# Tuning an antibody against a Curtobacterium DUF1653 protein

The target was a DUF1653 domain-containing protein from Curtobacterium. Its binding site combined a short helix with two strands and the acidic loop between them.

Target sequence: MTPGRYRHFKGGEYEVVLLAKDVETEKPVVVYQALYGERGHWVRSLADFTEHVTRDGYDGPRFVPIVDGAGAGDARPAPSR

Starting antibody Fv: VH: QVQLVQSGGGVVQPGRSLKLSCLASGYDFEDDFMNWVKQRPGRGLEWIGRIYPLDDEIHYNQDFKDRFTISRDKSKNTLYLQMNSLRPEDTAVYYCARKEKRKFPDWGQGTLVTVSS VL: DIQMTQSPSTLSASVGDRVTITCKASENVNSYLSWYQQKPGKAPKLLIYGASSLQTGVPSRFSGSGSGTDFTLTISSLQPDDFATYYCGQGFDETATFGQGTKVEVK

The two are predicted to dock like this:
Amino acid sequence: MTPGRYRHFKGGEYEVVLLAKDVETEKPVVVYQALYGERGHWVRSLADFTEHVTRDGYDGPRFVPIVDGAGAGDARPAPSR
Amino acid sequence: QVQLVQSGGGVVQPGRSLKLSCLASGYDFEDDFMNWVKQRPGRGLEWIGRIYPLDDEIHYNQDFKDRFTISRDKSKNTLYLQMNSLRPEDTAVYYCARKEKRKFPDWGQGTLVTVSS
Amino acid sequence: DIQMTQSPSTLSASVGDRVTITCKASENVNSYLSWYQQKPGKAPKLLIYGASSLQTGVPSRFSGSGSGTDFTLTISSLQPDDFATYYCGQGFDETATFGQGTKVEVK
């Protein structure tokens, strides 16, 4: 799981701040911040964060990485998937 | 019903390699730590290492880190132990085990490895 | 590494006896301590977790106690099925370390 910015499949954008461990399960959790509204911080298991979602015409990751330009390109549309 | 079915053991000469397999079913393979444990004949349990199959995070017992590699294939729900440069003291039964909330409720049946010239 | 030391190494007992096995950790493991039973040719079987919680399907004659560094497994009235080797194991950190085992055998 790569730190950085992500788009939730419902459109909200987030910054993954860090990965931590759940003390009871020892499993990784994702701490992330909304890039809209009051910019609140949220926690979700890594399994949930990276889950594949199939719903009403969408079939892909729950969160999709937002990547800056690839190669020599200047501005380009944000990826969707 | 969790099941861990092991394979890949046998008799090998010193200096050779062997790859053990552990086929998992009955739970979400990607979302539980999987472990390898060694037991020499008439001896206790010695932890080799663990892997979190979702993100491939691995921790090793330092005694094994140089010669043993843990891996998995998520599409086959299978855990692996690659053992290189085998020595007579590697003769043991090897178990895979599922970790759930800091305990080991499920173990494979064990795979015997015999390293003999 | 956290070292786990069991005592005794071997214990002779009769059916009906109260059996006590101890486990000492080299560092504080809180209550992240489990007990396992192993019979020859078989994989270990989880009996007790979290120092004192009984795993599903394990008879109530098994009990565990302790916290920190000192732990005890008790079999209140030994049954013929209980002759086996017992291991403690810590689950405190990313590693797992086990005691050397206690063999409970027929007197």

Binder residues carry H: for the heavy chain or L: for the light chain, and target residues have no prefix. Numbering runs sequentially along each chain and follows no antibody scheme.

The target's strands presented K21, E26, K27 and P28, its loop V23, E24 and T25, and its helix L46, A47 and T50. Each candidate was made from the best design so far, called the parent. All structures and binding outcomes here were predicted by a computer model, and none was measured.

1. H:Y52T put a small threonine in place of a CDR-H2 tyrosine that lay against K27 and P28. The candidate came out far behind in the prediction, and the model could not place it reliably on the target. Threonine was probably too short to cover the surface beneath the ring.

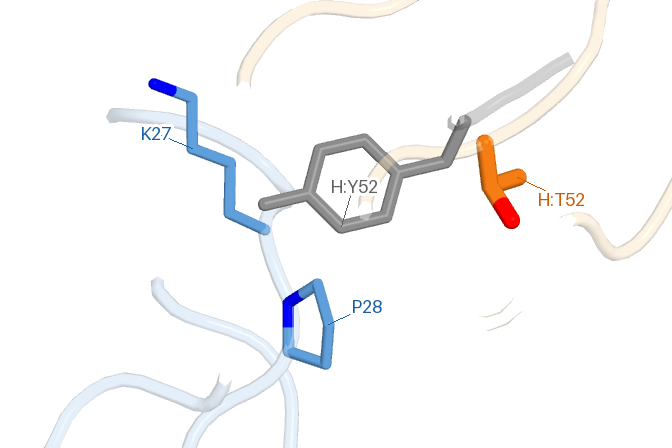
H:Y52T overlaid on the parent's pose beside K27 and P28, with the old side chain gray, the new one orange and target residues blue. Throughout, dashed lines are the polar contacts of just the one model drawn; the text goes by what most predictions agree on, which may be fewer bonds.

2. H:E57D shortened the CDR-H2 acid that formed a salt bridge with K21. Predicted binding hardly moved, and the parent stayed. Aspartate still reached K21, suggesting that either length would serve, although H:R50 lost its salt bridge to E26.

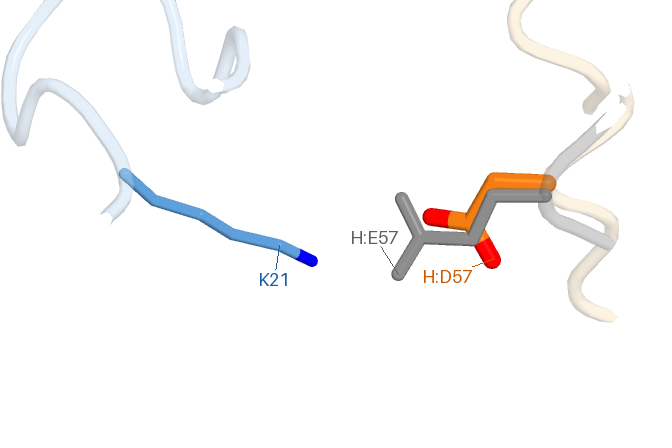
H:E57D beside the target's K21.

3. L:D93E lengthened a CDR-L3 acid that only grazed E26. This candidate finished about level with the parent in the model and was not kept. Glutamate remained just as peripheral and carried the same charge.

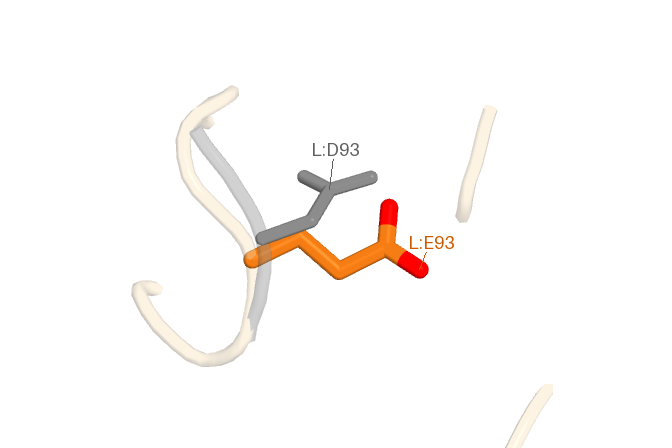
L:D93E, with no target residue near enough to show.

4. H:D31Q + H:Y52F + L:D93S altered three loops. In CDR-H1, H:D31 had held K27 through packing, a salt bridge and a backbone hydrogen bond, while H:Y52 covered K27 and P28 and L:D93 skirted E26. The prediction was about the same, so the parent stood. Glutamine kept only the backbone bond, serine stayed marginal, and phenylalanine preserved the tyrosine's packing. The ring at H:52 thus seemed more important than its hydroxyl.

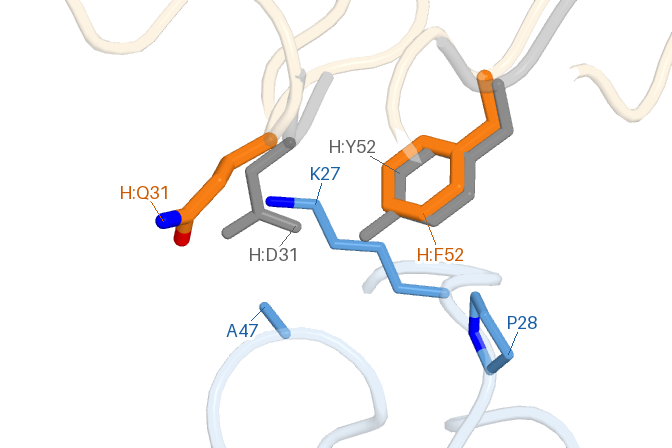
H:D31Q and H:Y52F with K27, P28 and A47.

5. L:D93K reversed the charge of the aspartate at the fringe of E26. By the model, this candidate was more likely to bind, and it became the parent. Lysine also made little contact, so no new bond explained the gain. Removing a negative charge near the acidic E26 may have eased repulsion.

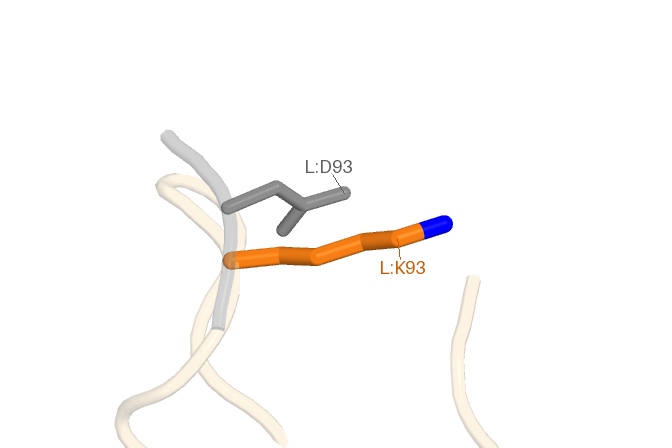
L:D93K, with no target residue within drawing distance.

6. L:K93N exchanged that lysine, still on the edge of E26, for neutral asparagine. The two designs roughly tied in the prediction, and lysine stayed. Asparagine was equally peripheral, while L:E94 gained a backbone hydrogen bond to E26 and L:Y32 lost a hydrogen bond to E24. Shedding the acid therefore looked more useful than adding a positive charge. Any such benefit from the earlier serine could have been masked by its companion mutations.

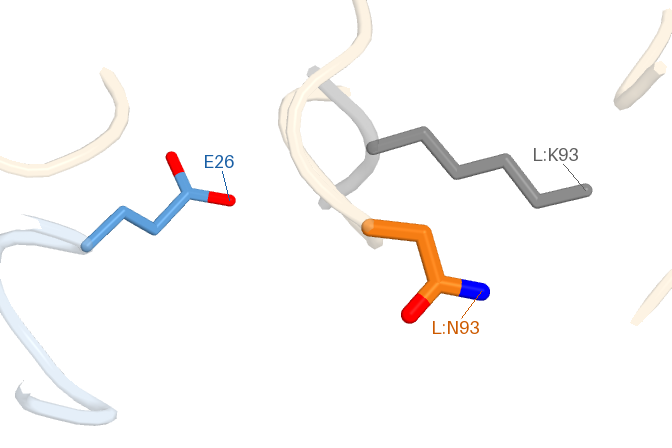
L:K93N near the target's E26.

7. H:K99H + H:K101N + H:R102N replaced three basic residues in CDR-H3. H:K99 and H:R102 had formed salt bridges with E26, and the arginine also leaned on it and hydrogen bonded to the backbone of V23. H:K101 had brushed E24, T25 and E26. The candidate fell far behind in the prediction, with no dependable binding arrangement. Stripping so much positive charge from opposite an acidic patch was the likely cause, though no single mutation could be blamed.

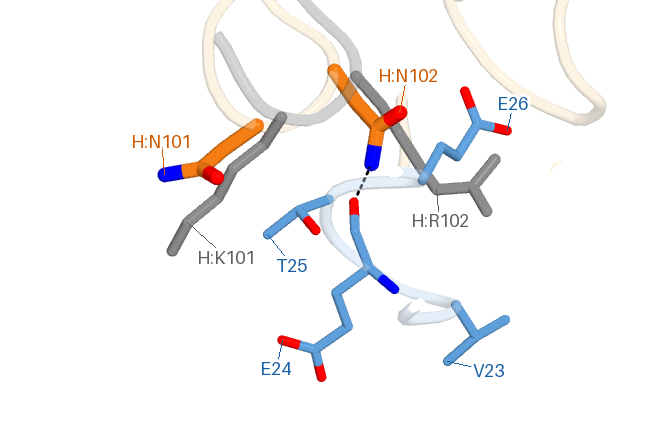
H:R102N and H:K101N facing V23, E24, T25 and E26.

8. L:G91N added a side chain to a CDR-L3 glycine that had no consistent contact with the target. It came out ahead in the prediction and was carried forward. Asparagine found no lasting partner either, but H:R50 no longer sat close to the similarly charged K21. The benefit may have been indirect, through a small rearrangement of the interface.

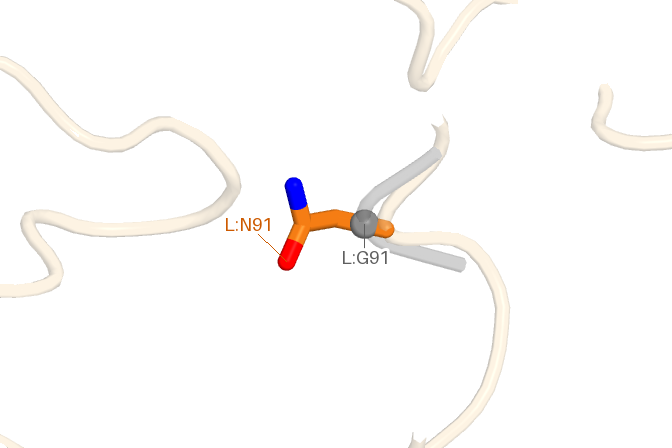
L:G91N, with no target residue close enough to appear.

9. H:D32G removed a CDR-H1 aspartate that paired with K27. The model rated this candidate less likely to bind, and it was dropped. Glycine made no stable contact, and although H:D31 picked up packing against K27, H:R50 was again close to K21. The missing salt bridge and a more flexible loop could both have contributed.

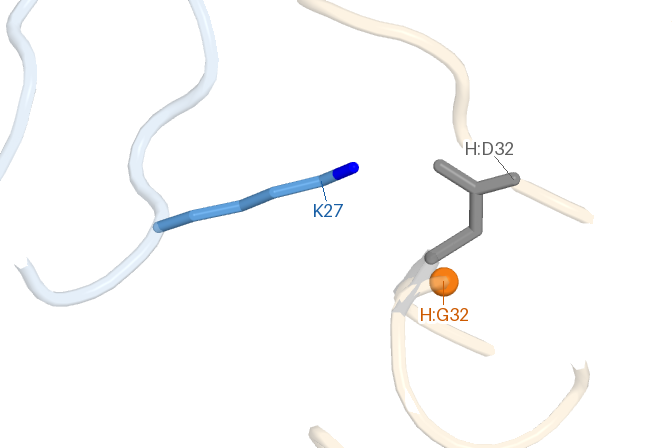
H:D32G beside the target's K27.

10. H:L54K put a charge where a CDR-H2 leucine rested on L46 and A47 of the helix. Predicted binding dropped sharply, leaving the parent in place. Lysine touched A47 but lost L46, and new packing between H:K101 and E24 did not compensate. This nonpolar patch appeared to suit a hydrophobic partner.

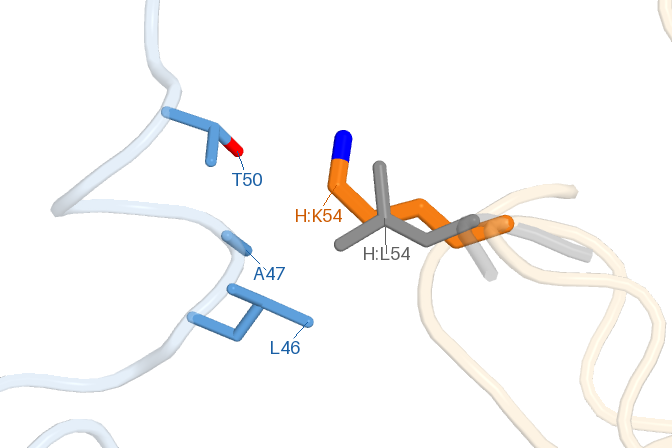
H:L54K against L46, A47 and T50.

11. H:D31I + H:F33D + H:D55N changed two heavy-chain loops. H:D31 had bonded to K27 and touched A47, H:F33 had lain across E26 and K27, and H:D55 had skimmed P28 and L46. The candidate was far less likely to bind, by the model, which found no convincing placement for it. Plausibly, losing a salt bridge while swapping a ring for an acid beside E26 was too disruptive, but the effects could not be separated.

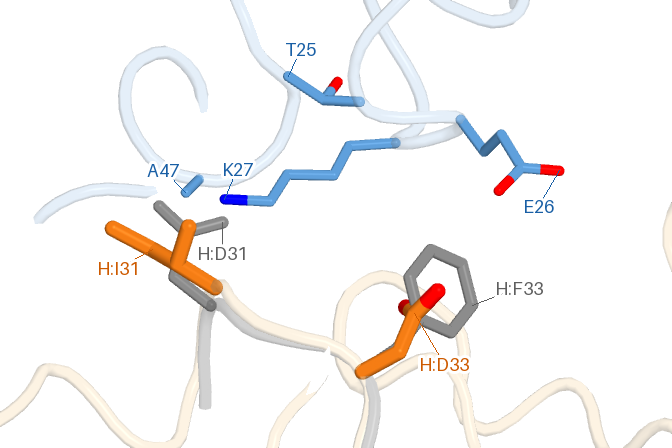
H:D31I and H:F33D overlaid on the parent's pose, with T25, E26, K27 and A47.

12. H:D55N + H:K99Q + L:K93N turned three charged residues into amides. H:K99 had a salt bridge to E26, whereas H:D55 only grazed P28 and L46, and L:K93 only grazed E26. The trio moved ahead in the prediction and became the parent. H:N55 settled against L46, H:Q99 hydrogen bonded to E26, and L:N93 remained peripheral. Next door, L:E94 gained a salt bridge to K21 and a backbone hydrogen bond to E26. Together these contacts may have outweighed the lost lysine bridge.

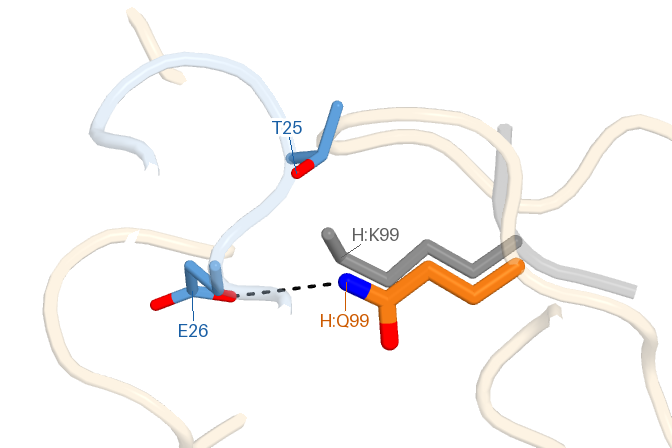
H:K99Q with T25 and E26.

13. H:L54E placed an acid at the leucine that covered L46 and A47. It landed far behind in the prediction and was discarded. Glutamate kept both contacts and even added a hydrogen bond to T50, so the contacts alone did not explain the loss. As with lysine, the cost of pulling a charged group away from water onto a nonpolar surface was a likely reason.

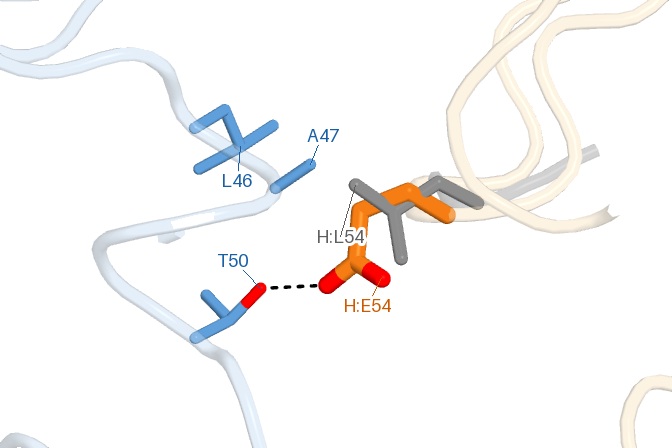
H:L54E against L46, A47 and T50.

14. L:F92Y added a hydroxyl to a CDR-L3 ring that scarcely reached E26. The model saw little difference, and the parent was retained. Tyrosine was just as marginal, apparently giving its hydroxyl nothing useful to do.

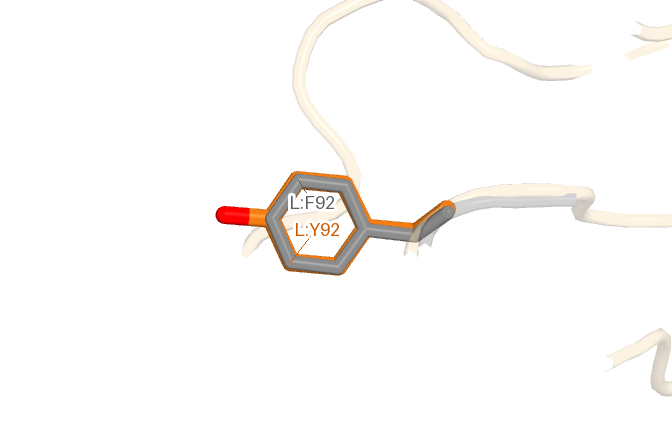
L:F92Y, with no target residue near enough to draw.

15. H:D32E + H:F33L + H:R50K made three swaps that preserved charge or hydrophobicity. H:D32 had paired with K27 and H:R50 with E26, while H:F33 spanned both target residues. Modelled binding was far poorer, and the parent stayed. Both salt bridges survived, with H:K50 also resting on E26, but leucine reached only E26. H:Y52 shifted from K27 and P28 to K21 and E26, and L:E94 lost its backbone bond to E26. The combination probably suffered from disturbed aromatic packing around K27.

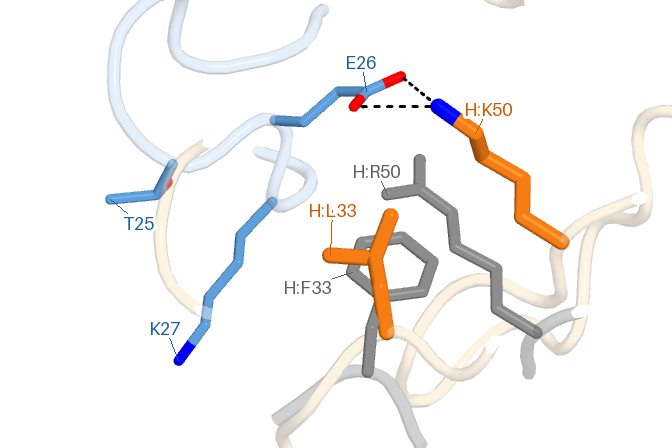
H:F33L and H:R50K with T25, E26 and K27.

16. H:E57D shortened the glutamate paired with K21, this time in the updated parent. It drew about level in the prediction and was not adopted. The salt bridge again persisted, supporting the idea that this position tolerated either acid.

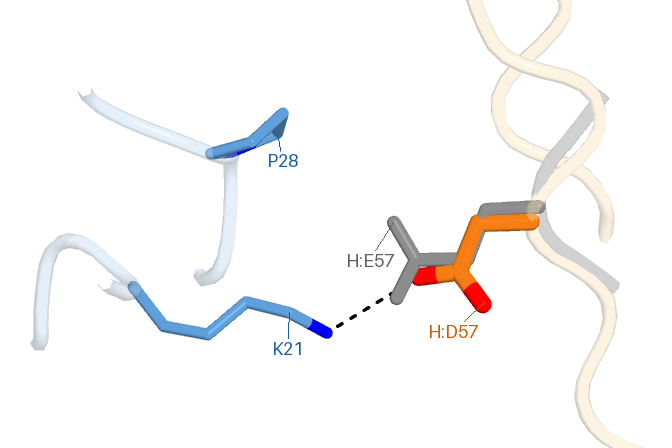
H:E57D with K21 and P28.

17. H:F33E + H:L54W + L:N91K replaced the ring over E26 and K27, the leucine on L46 and A47, and an asparagine that now lightly touched E26. The candidate trailed the parent by a wide margin in the model, and its position on the target was uncertain. An acid beside E26 or an oversized ring against the helix might have been responsible, but neither was tested alone.

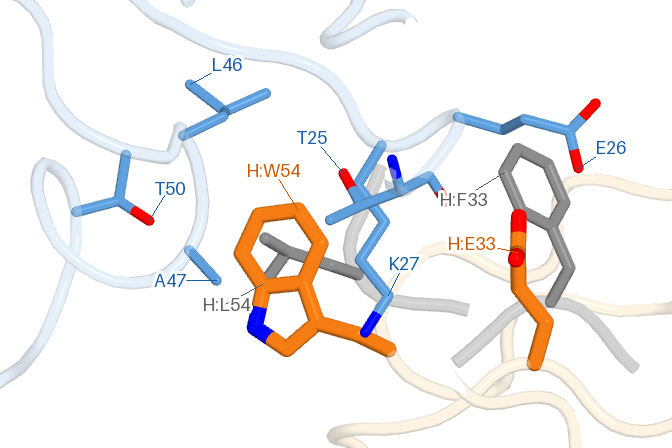
H:L54W and H:F33E with T25, E26, K27, L46, A47 and T50.

18. H:Y52V + H:L54E + L:E94G changed the tyrosine on K27 and P28, the leucine on L46 and A47, and the glutamate bonded to K21 and E26. By the model, binding became far less likely, and the parent stood. No trustworthy arrangement emerged. H:L54E had already been costly alone, and losing a ring and a salt bridge probably added to the damage.

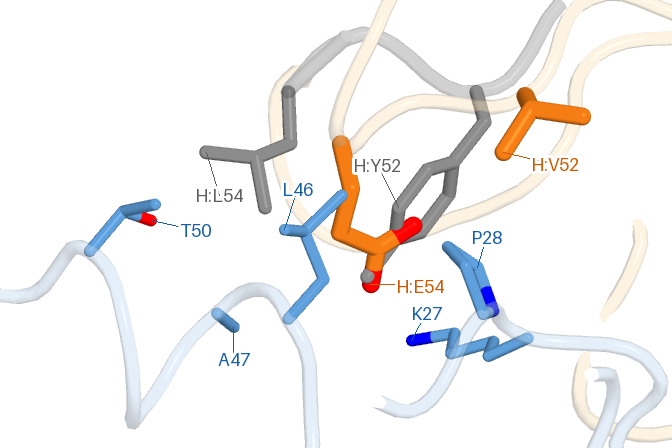
H:L54E and H:Y52V overlaid on the parent's pose, with K27, P28, L46, A47 and T50.

The best design was candidate 12, which differed from the start by H:D55N + H:K99Q + L:G91N + L:D93N. It came out far ahead of the starting antibody in the prediction, though the model was only moderately confident in its interface.

Final sequence: VH: QVQLVQSGGGVVQPGRSLKLSCLASGYDFEDDFMNWVKQRPGRGLEWIGRIYPLNDEIHYNQDFKDRFTISRDKSKNTLYLQMNSLRPEDTAVYYCARQEKRKFPDWGQGTLVTVSS VL: DIQMTQSPSTLSASVGDRVTITCKASENVNSYLSWYQQKPGKAPKLLIYGASSLQTGVPSRFSGSGSGTDFTLTISSLQPDDFATYYCGQNFNETATFGQGTKVEVK

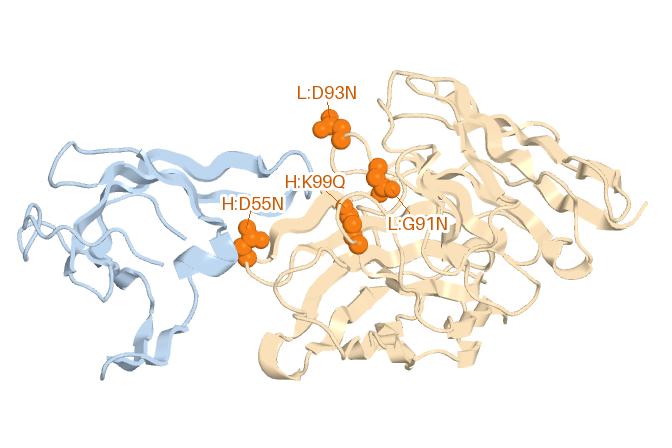
The final complex, with the target pale blue, the binder pale orange and side chains that differ from the start as orange spheres.

For this target, the predictions favored a binder built around E26 and K27. That meant aromatic rings at H:33 and H:52, with tyrosine or apparently phenylalanine serving at the latter. E26 was met by the arginines H:R50 and H:R102 and a hydrogen bond from H:Q99. Acids answered the target's lysines: H:D32 and the seemingly more replaceable H:D31 at K27, and L:E94 and either acid at H:57 at K21. On the helix, the model preferred leucine at H:54, with a neutral H:N55 alongside in the best design. At the rim, it favored asparagine over glycine at L:91, and lysine or asparagine over an acid at L:93.

The predictions argued against a charge at H:54, a small residue at H:52 and loss of the acid at H:32. On the evidence of combined mutations only, they also argued against replacing the H:33 ring or removing several positive charges from CDR-H3 at once.